User: The target is a TGS domain-containing protein from Nitrososphaeria, possibly just one domain of it.

Its sequence is: MLKESIFNRLEFIRIYMRPKGEKTDYEEPLIVRKGTRVKDICAKLHRNMLRDFRFALVSGKSAKFEGQKVGLDHVMLDEDVLTIIKKINAI

The starting minibinder is: SPDNPNDPLDLYFRLKKAFRAAGIKISSDALSVILNALSDPKEADKAIDVLKASVPESKFEALKKVILENKENGEPPGTSVDKIVAALAQ

Backbone model:
């Protein structure tokens, strides 16, 4: 069994962040556990990020189509691309 | 205004870019610990521990000083990120 196979199948997944209006960062993915939801990623990045969350855009295995709009309960899959969209008047 | 200089998401990506430009490997978890500490003084010691484990000794004292100044003076997170970026660029 390949080491990369074990990484992906048992414990961890890679999430590529794409900041709004920027290119996807494929160089330094977030490494999170299987079953991680958008809300878990927001909380991981900063404790206050959930307060300002509006929706996320997802591409990859968990999405029905590229750039699918999803909420906080969306379950991420390996190599998904994630963009977090903030409320317009967030402080 | 969408141009909030203290926006956590923008500051996270600013830090990520700054560490990468400095050639310092740092995990997303470590970046998040540092960023949270800039908004919560109780987290300063945790951020200092993360910095000690993540950055070369030549950078550590300058970055530790930024964390402690933020804690002591209640600086906006964006101000402290400006200082971190500057210290990493030296």

What is the site like?

Expert: The target offers a hydrophobic patch of M17, P19, L45, M49 and I84. Acidic E22, D25, E27 and E28 lie along one loop, while K44, H46 and R47 form a more basic stretch. The binder faces these mainly with its first two helices. All structures and changes in binding here are predictions, not measurements.

User: The first step is S39→D, in the binder's helix 2. What happens?

Expert: The modelled interaction gets stronger. Serine hydrogen-bonds to the target's H46. Aspartate keeps that bond and adds a salt bridge and a backbone hydrogen bond with the target's R47, whose positive charge probably suits it. This design becomes the parent sequence, the baseline for the next step.

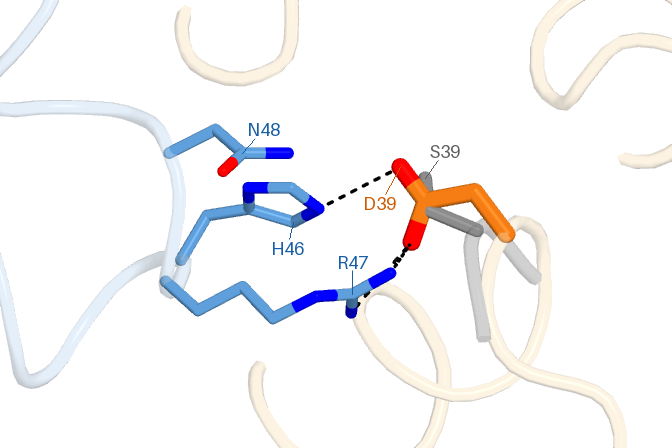
S39→D near the target's H46 and R47, with the old side chain gray, the new one orange and target residues blue. Throughout, dashed lines are the polar contacts of just the one model drawn; the description keeps to bonds found in a majority of the models.

User: What about L9→F/K17→M/D39→E together?

Expert: The modelled interaction strengthens, and all three carry forward. In helix 1, L9 touches the target's M49 and I84, while the larger F9 also reaches its M17, P19, L45 and T83. The binder's M17 gives up lysine's salt bridge with the target's E22 and only grazes D25. E39 keeps the bond to H46 but loses R47. Fuller hydrophobic packing may outweigh those losses, but the pose also shifts, and this step cannot separate the substitutions.

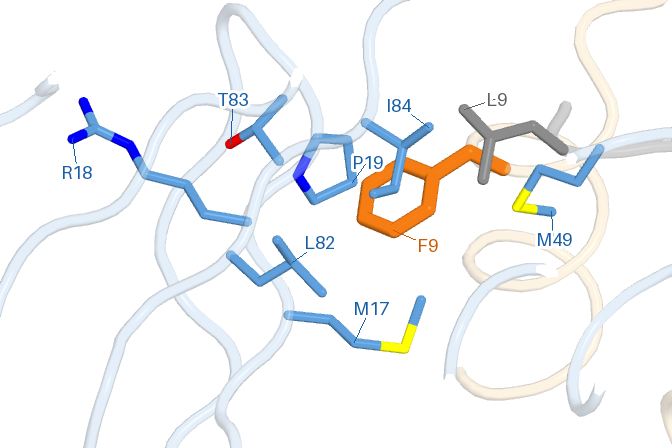
L9→F among the target's M17, P19, M49, T83 and I84.

User: And S32→E, in helix 2?

Expert: It makes the modelled interaction much weaker. Serine lies against the target's L45 and hydrogen-bonds to the backbone of K44 and L45. With glutamate, no reliable pose emerges. A long, charged side chain probably fits poorly so close to the backbone, and the parent sequence stays.

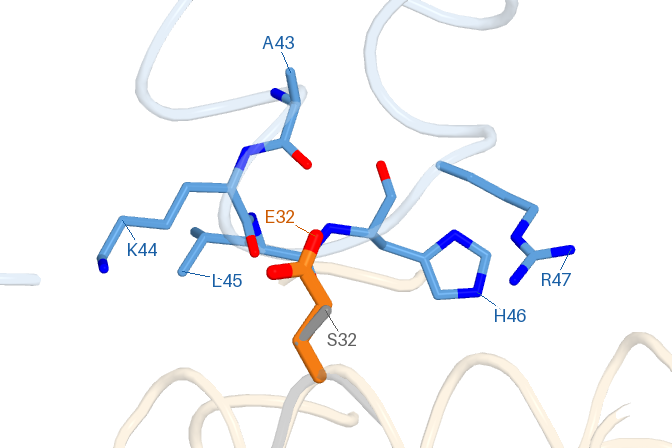
S32→E laid onto the earlier pose, beside the target's K44, L45 and H46.

User: How does Y12→S fare, in helix 1?

Expert: The modelled interaction weakens sharply. Tyrosine rests on the target's M17 and L45, and the serine variant has no dependable placement. Removing the ring likely leaves that hydrophobic surface uncovered. Y12 is kept.

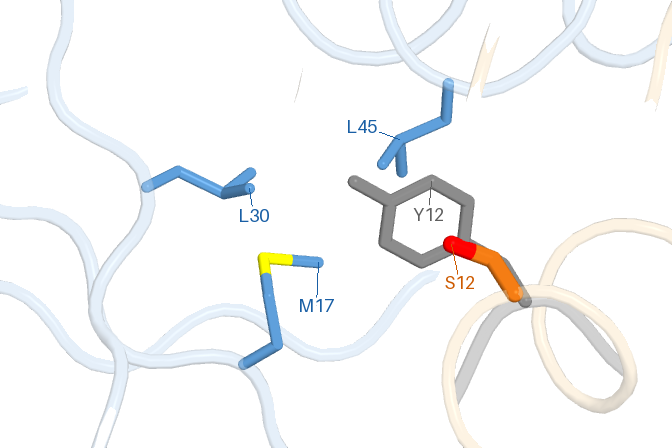
Y12→S near the target's M17, L30 and L45.

User: What does S32→T do?

Expert: The modelled interaction gets weaker, so serine remains. Threonine makes the same contacts with the target's K44 and L45, and the binder's E43 even gains one with R47. The contacts don't explain the loss, though the added methyl group may be awkward in a close fit.

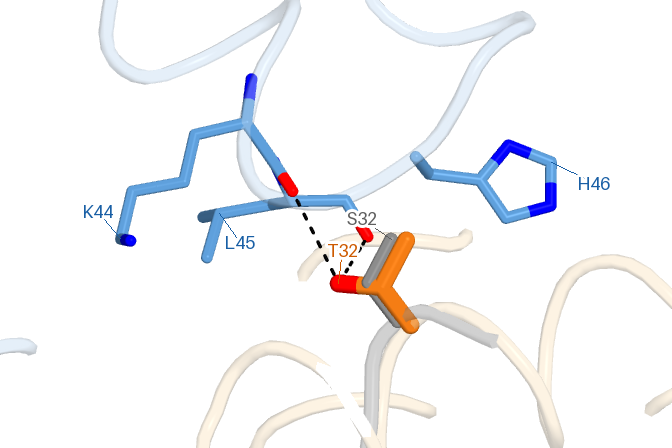
S32→T beside the target's K44, L45 and H46.

User: Next is M17→R, in the binder's helix 1.

Expert: The result is a far weaker modelled interaction, and methionine stays. It only brushes the target's D25, yet the arginine variant cannot be placed with confidence. The contacts leave this unexplained, especially since the starting lysine, also positive, pairs with the target's E22.

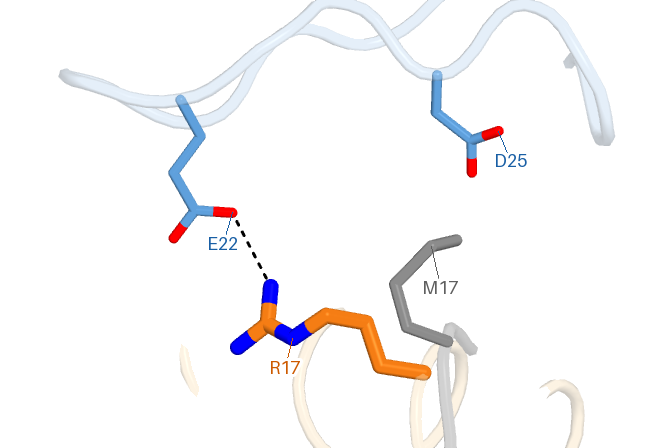
The binder's M17→R near the target's E22 and D25.

User: And E39→K?

Expert: The modelled interaction becomes much weaker. Glutamate hydrogen-bonds to the target's H46, whereas lysine leaves the pose uncertain. Reversing the charge near the target's R47 plausibly brings repulsion. The parent sequence is unchanged.

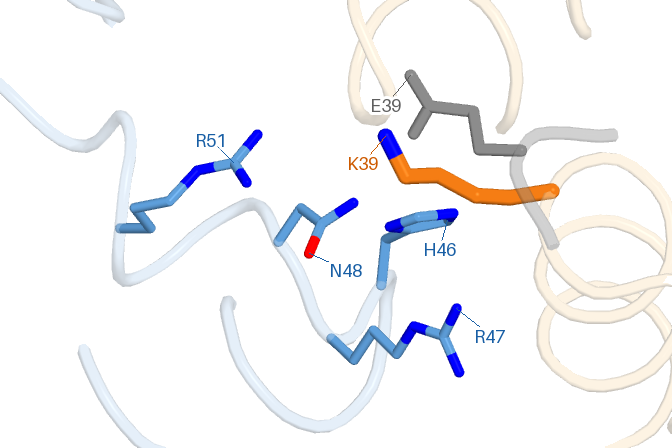
E39→K near the target's H46, R47 and R51.

User: What comes of F13→Y, in helix 1?

Expert: A stronger modelled interaction, so Y13 joins the parent sequence. Phenylalanine touches the target's M17, P19 and D25. Tyrosine keeps M17 and P19, trades D25 for E22, and hydrogen-bonds to the backbone of K23. Its hydroxyl seems to suit the boundary between hydrophobic patch and polar loop.

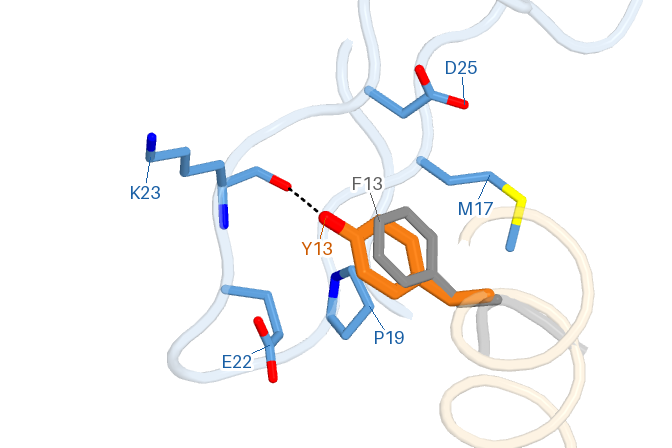
F13→Y with the target's M17, P19, E22, K23 and D25.

User: What if F9→L restores the original residue?

Expert: The modelled interaction gets far weaker, and F9 stays. The ring spans the target's patch from M17 and P19 to M49 and I84, and with leucine there is no convincing pose. Leucine does sit there in the starting design, so the current arrangement appears to rely on the larger side chain.

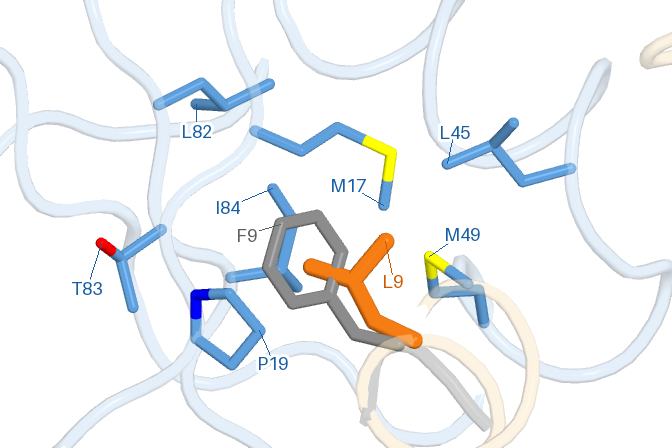
F9→L laid onto the earlier pose, among the target's M17, P19, M49 and I84.

User: How about K16→R, also in helix 1?

Expert: That weakens the modelled interaction. Lysine forms a salt bridge with the target's D25, hydrogen-bonds to the backbone of E28 and lies against that residue. Arginine retains only the packing on E28. The charge is the same, so its broader, flat tip probably matches these partners less well. Lysine is retained.

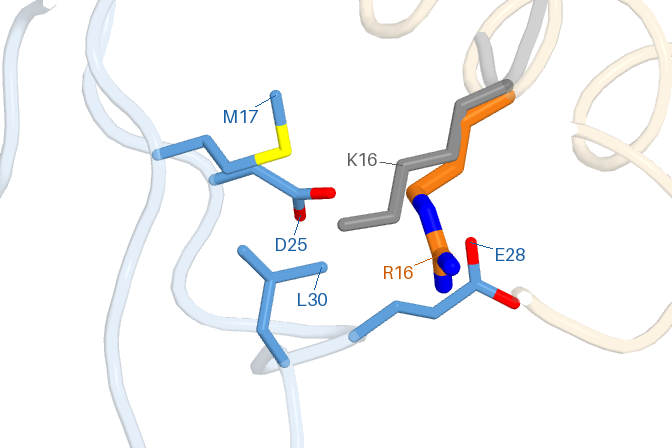
K16→R near the target's D25 and E28.

User: And L35→Q, in helix 2?

Expert: Here the modelled interaction is much weaker, so leucine stays. It leans on the target's H46, while the glutamine variant has no trustworthy pose. A polar amide may be a poor replacement for a nonpolar surface against that ring.

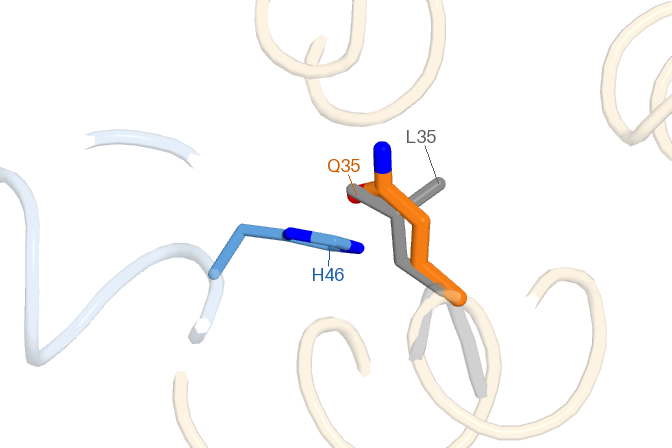
L35→Q beside the target's H46.

User: What happens with its neighbour, N36→L?

Expert: The modelled interaction weakens greatly. Asparagine touches the target's R47 and hydrogen-bonds to its backbone. Leucine's side chain cannot make such a bond, and the binder adopts a different pose, with L36 against the target's I6, R9 and L10. N36 likely helps fix the binder's position, and it is kept.

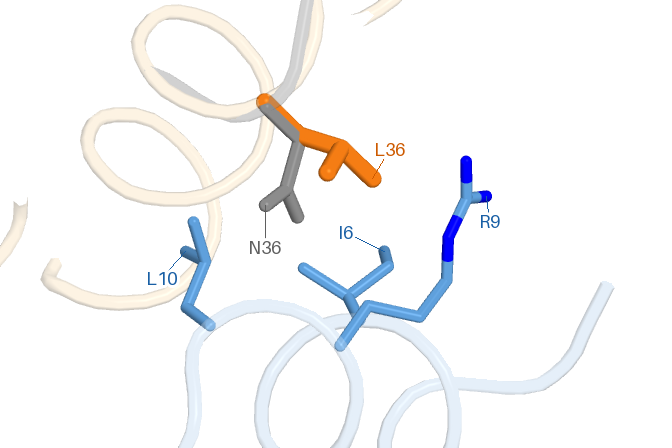
N36→L near the target's I6, R9 and L10, with the old binder laid onto the new pose.

User: What about F9→K?

Expert: It gives a far weaker modelled interaction and is dropped. Phenylalanine's broad packing gives way to an unresolved pose. Lysine would put a charge among the target's M17, L45, M49 and I84, where burying it is probably costly.

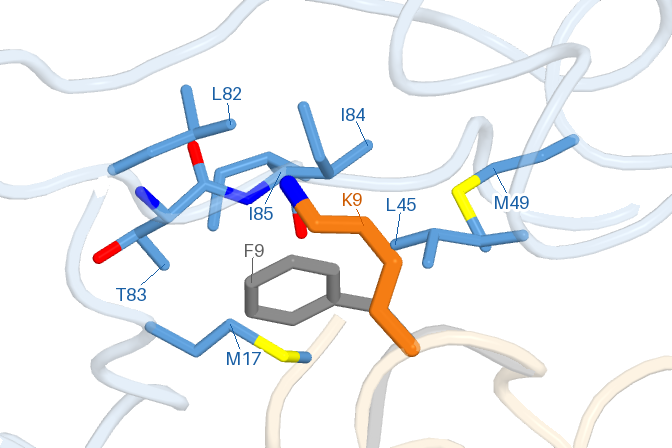
F9→K laid onto the earlier pose, among the target's M17, L45, M49 and I84.

User: How does P8→A/Y12→W/S32→N turn out?

Expert: Together they leave the modelled interaction much weaker, and none is kept. In the parent sequence, P8 in helix 1 touches the target's H46 and M49, Y12 covers its M17 and L45, and S32 bonds to the backbone of K44 and L45. The variant has no reliable placement. Tryptophan or asparagine might crowd the interface, or alanine might lose packing, but no single substitution can be blamed.

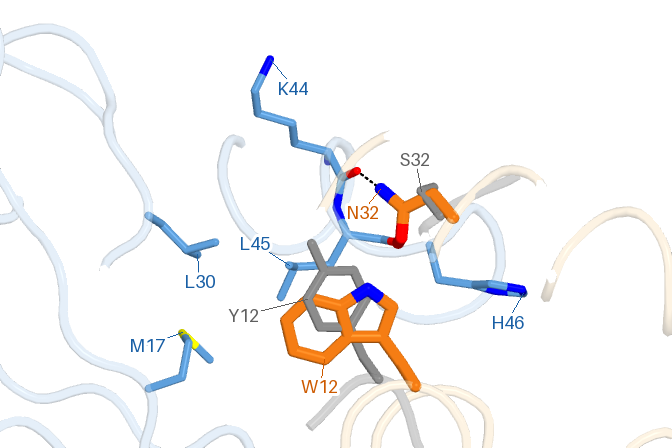
Y12→W and S32→N near the target's M17, L30, K44, L45 and H46.

User: And L35→H?

Expert: The modelled interaction gets much weaker. Leucine's contact with the target's H46 is replaced by no clear binding arrangement. Histidine, like glutamine, is more polar and differently shaped, which suggests that an aliphatic side chain fits better here. L35 remains.

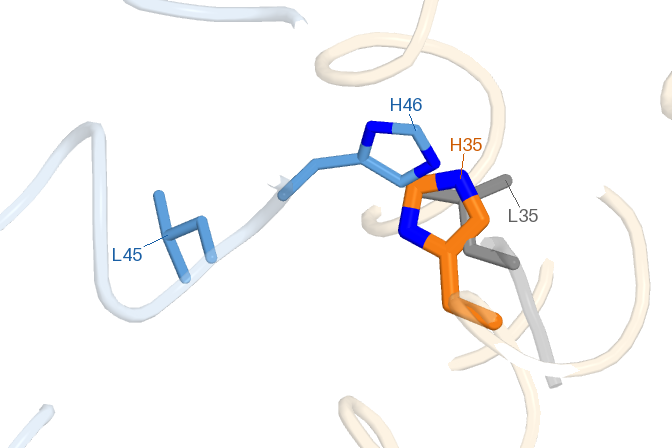
L35→H beside the target's L45 and H46.

User: What does K16→H give?

Expert: A much weaker modelled interaction, so the parent sequence stands. Lysine reaches the target's D25 and the backbone of E28, but histidine yields no credible pose. Being shorter and mostly uncharged, it probably can do neither job well. With the arginine result, this suggests that both charge and shape matter.

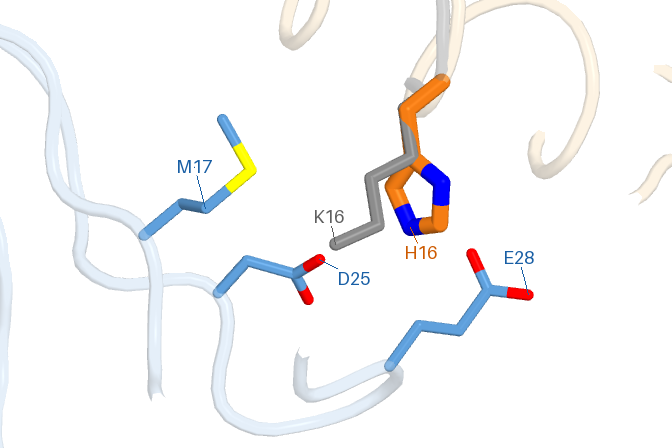
K16→H laid onto the earlier pose, near the target's D25 and E28.

User: How about R20→N, in helix 1?

Expert: The modelled interaction weakens by a wide margin, and arginine stays. It forms salt bridges with the target's D25, E27 and E28, whereas the asparagine variant cannot be positioned reliably. A short, neutral side chain likely lacks the reach and charge for this acidic cluster.

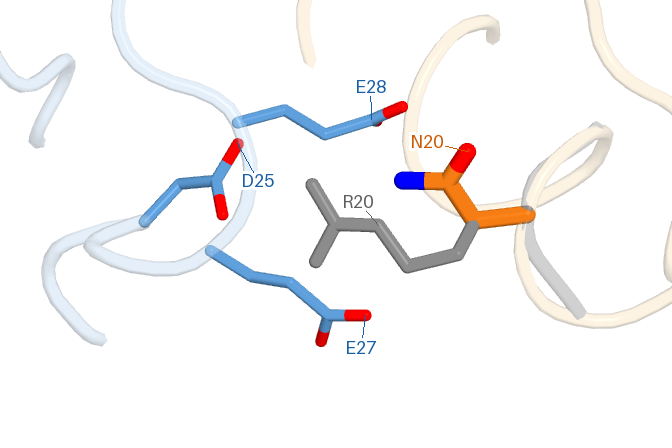
R20→N laid onto the earlier pose, near the target's D25, E27 and E28.

User: And E39→D?

Expert: The modelled interaction gets stronger, and the substitution is kept. Both acids hydrogen-bond to the target's H46, but aspartate restores the salt bridge and backbone hydrogen bond with R47. The binder's N36 and D40 also regain contacts with R47. The shorter acid apparently fits better, suggesting that the earlier triple substitution gained despite D39→E.

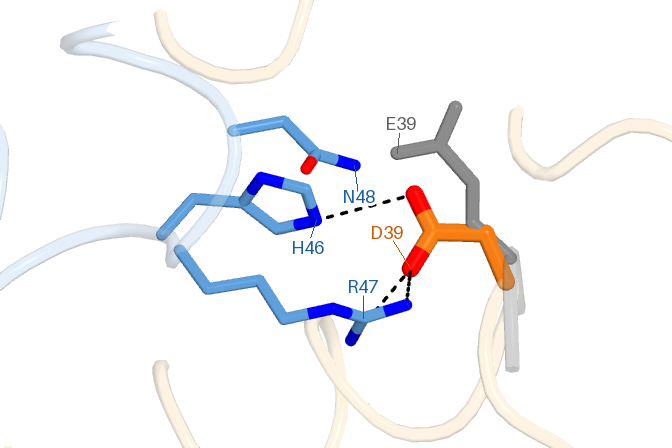
E39→D near the target's H46, R47 and N48.

User: Which design is best overall?

Expert: The one just reached, which differs from the start by L9→F/F13→Y/K17→M/S39→D. Its modelled interaction is far stronger than the starting design's, and its interface is predicted with confidence.

Its sequence is: SPDNPNDPFDLYYRLKMAFRAAGIKISSDALSVILNALDDPKEADKAIDVLKASVPESKFEALKKVILENKENGEPPGTSVDKIVAALAQ

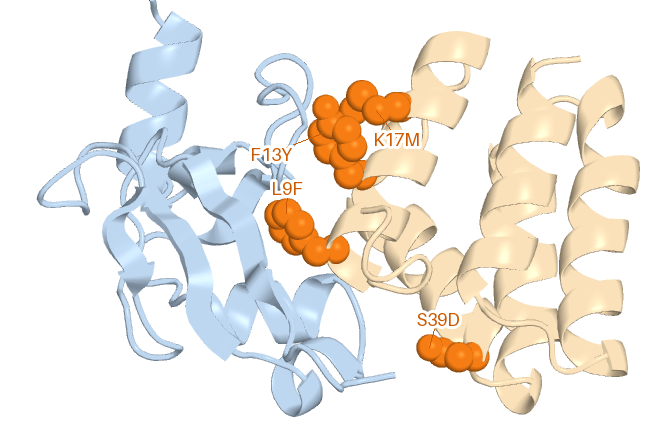
The final complex, with the target pale blue, the binder pale orange and side chains that differ from the start as orange spheres.

User: So what does this target want from a binder?

Expert: In helix 1, the predictions favor aromatic rings over the target's hydrophobic patch: F9 across it, Y12 on M17 and L45, and Y13 at the edge, bonding to the K23 backbone. The binder's K16 and R20 supply long, positive side chains for the acidic loop. Its M17 fares better than arginine, though its own benefit is never isolated.

In helix 2, they favor a small S32 against the target's backbone, a nonpolar L35 on H46, a hydrogen-bonding N36 at R47, and a short acid, D39, engaging H46 and R47. The binder's D29 and D40 add salt bridges to K44 and R47, but are untested.

The predictions argue against shrinking the rings at binder positions 9 and 12, placing lysine at 9 or 39, enlarging 32, making 35 polar or 36 hydrophobic, and removing the charge at 16 or 20. Even the conservative S32→T and K16→R weaken the modelled interaction, so shape appears to matter alongside chemical class.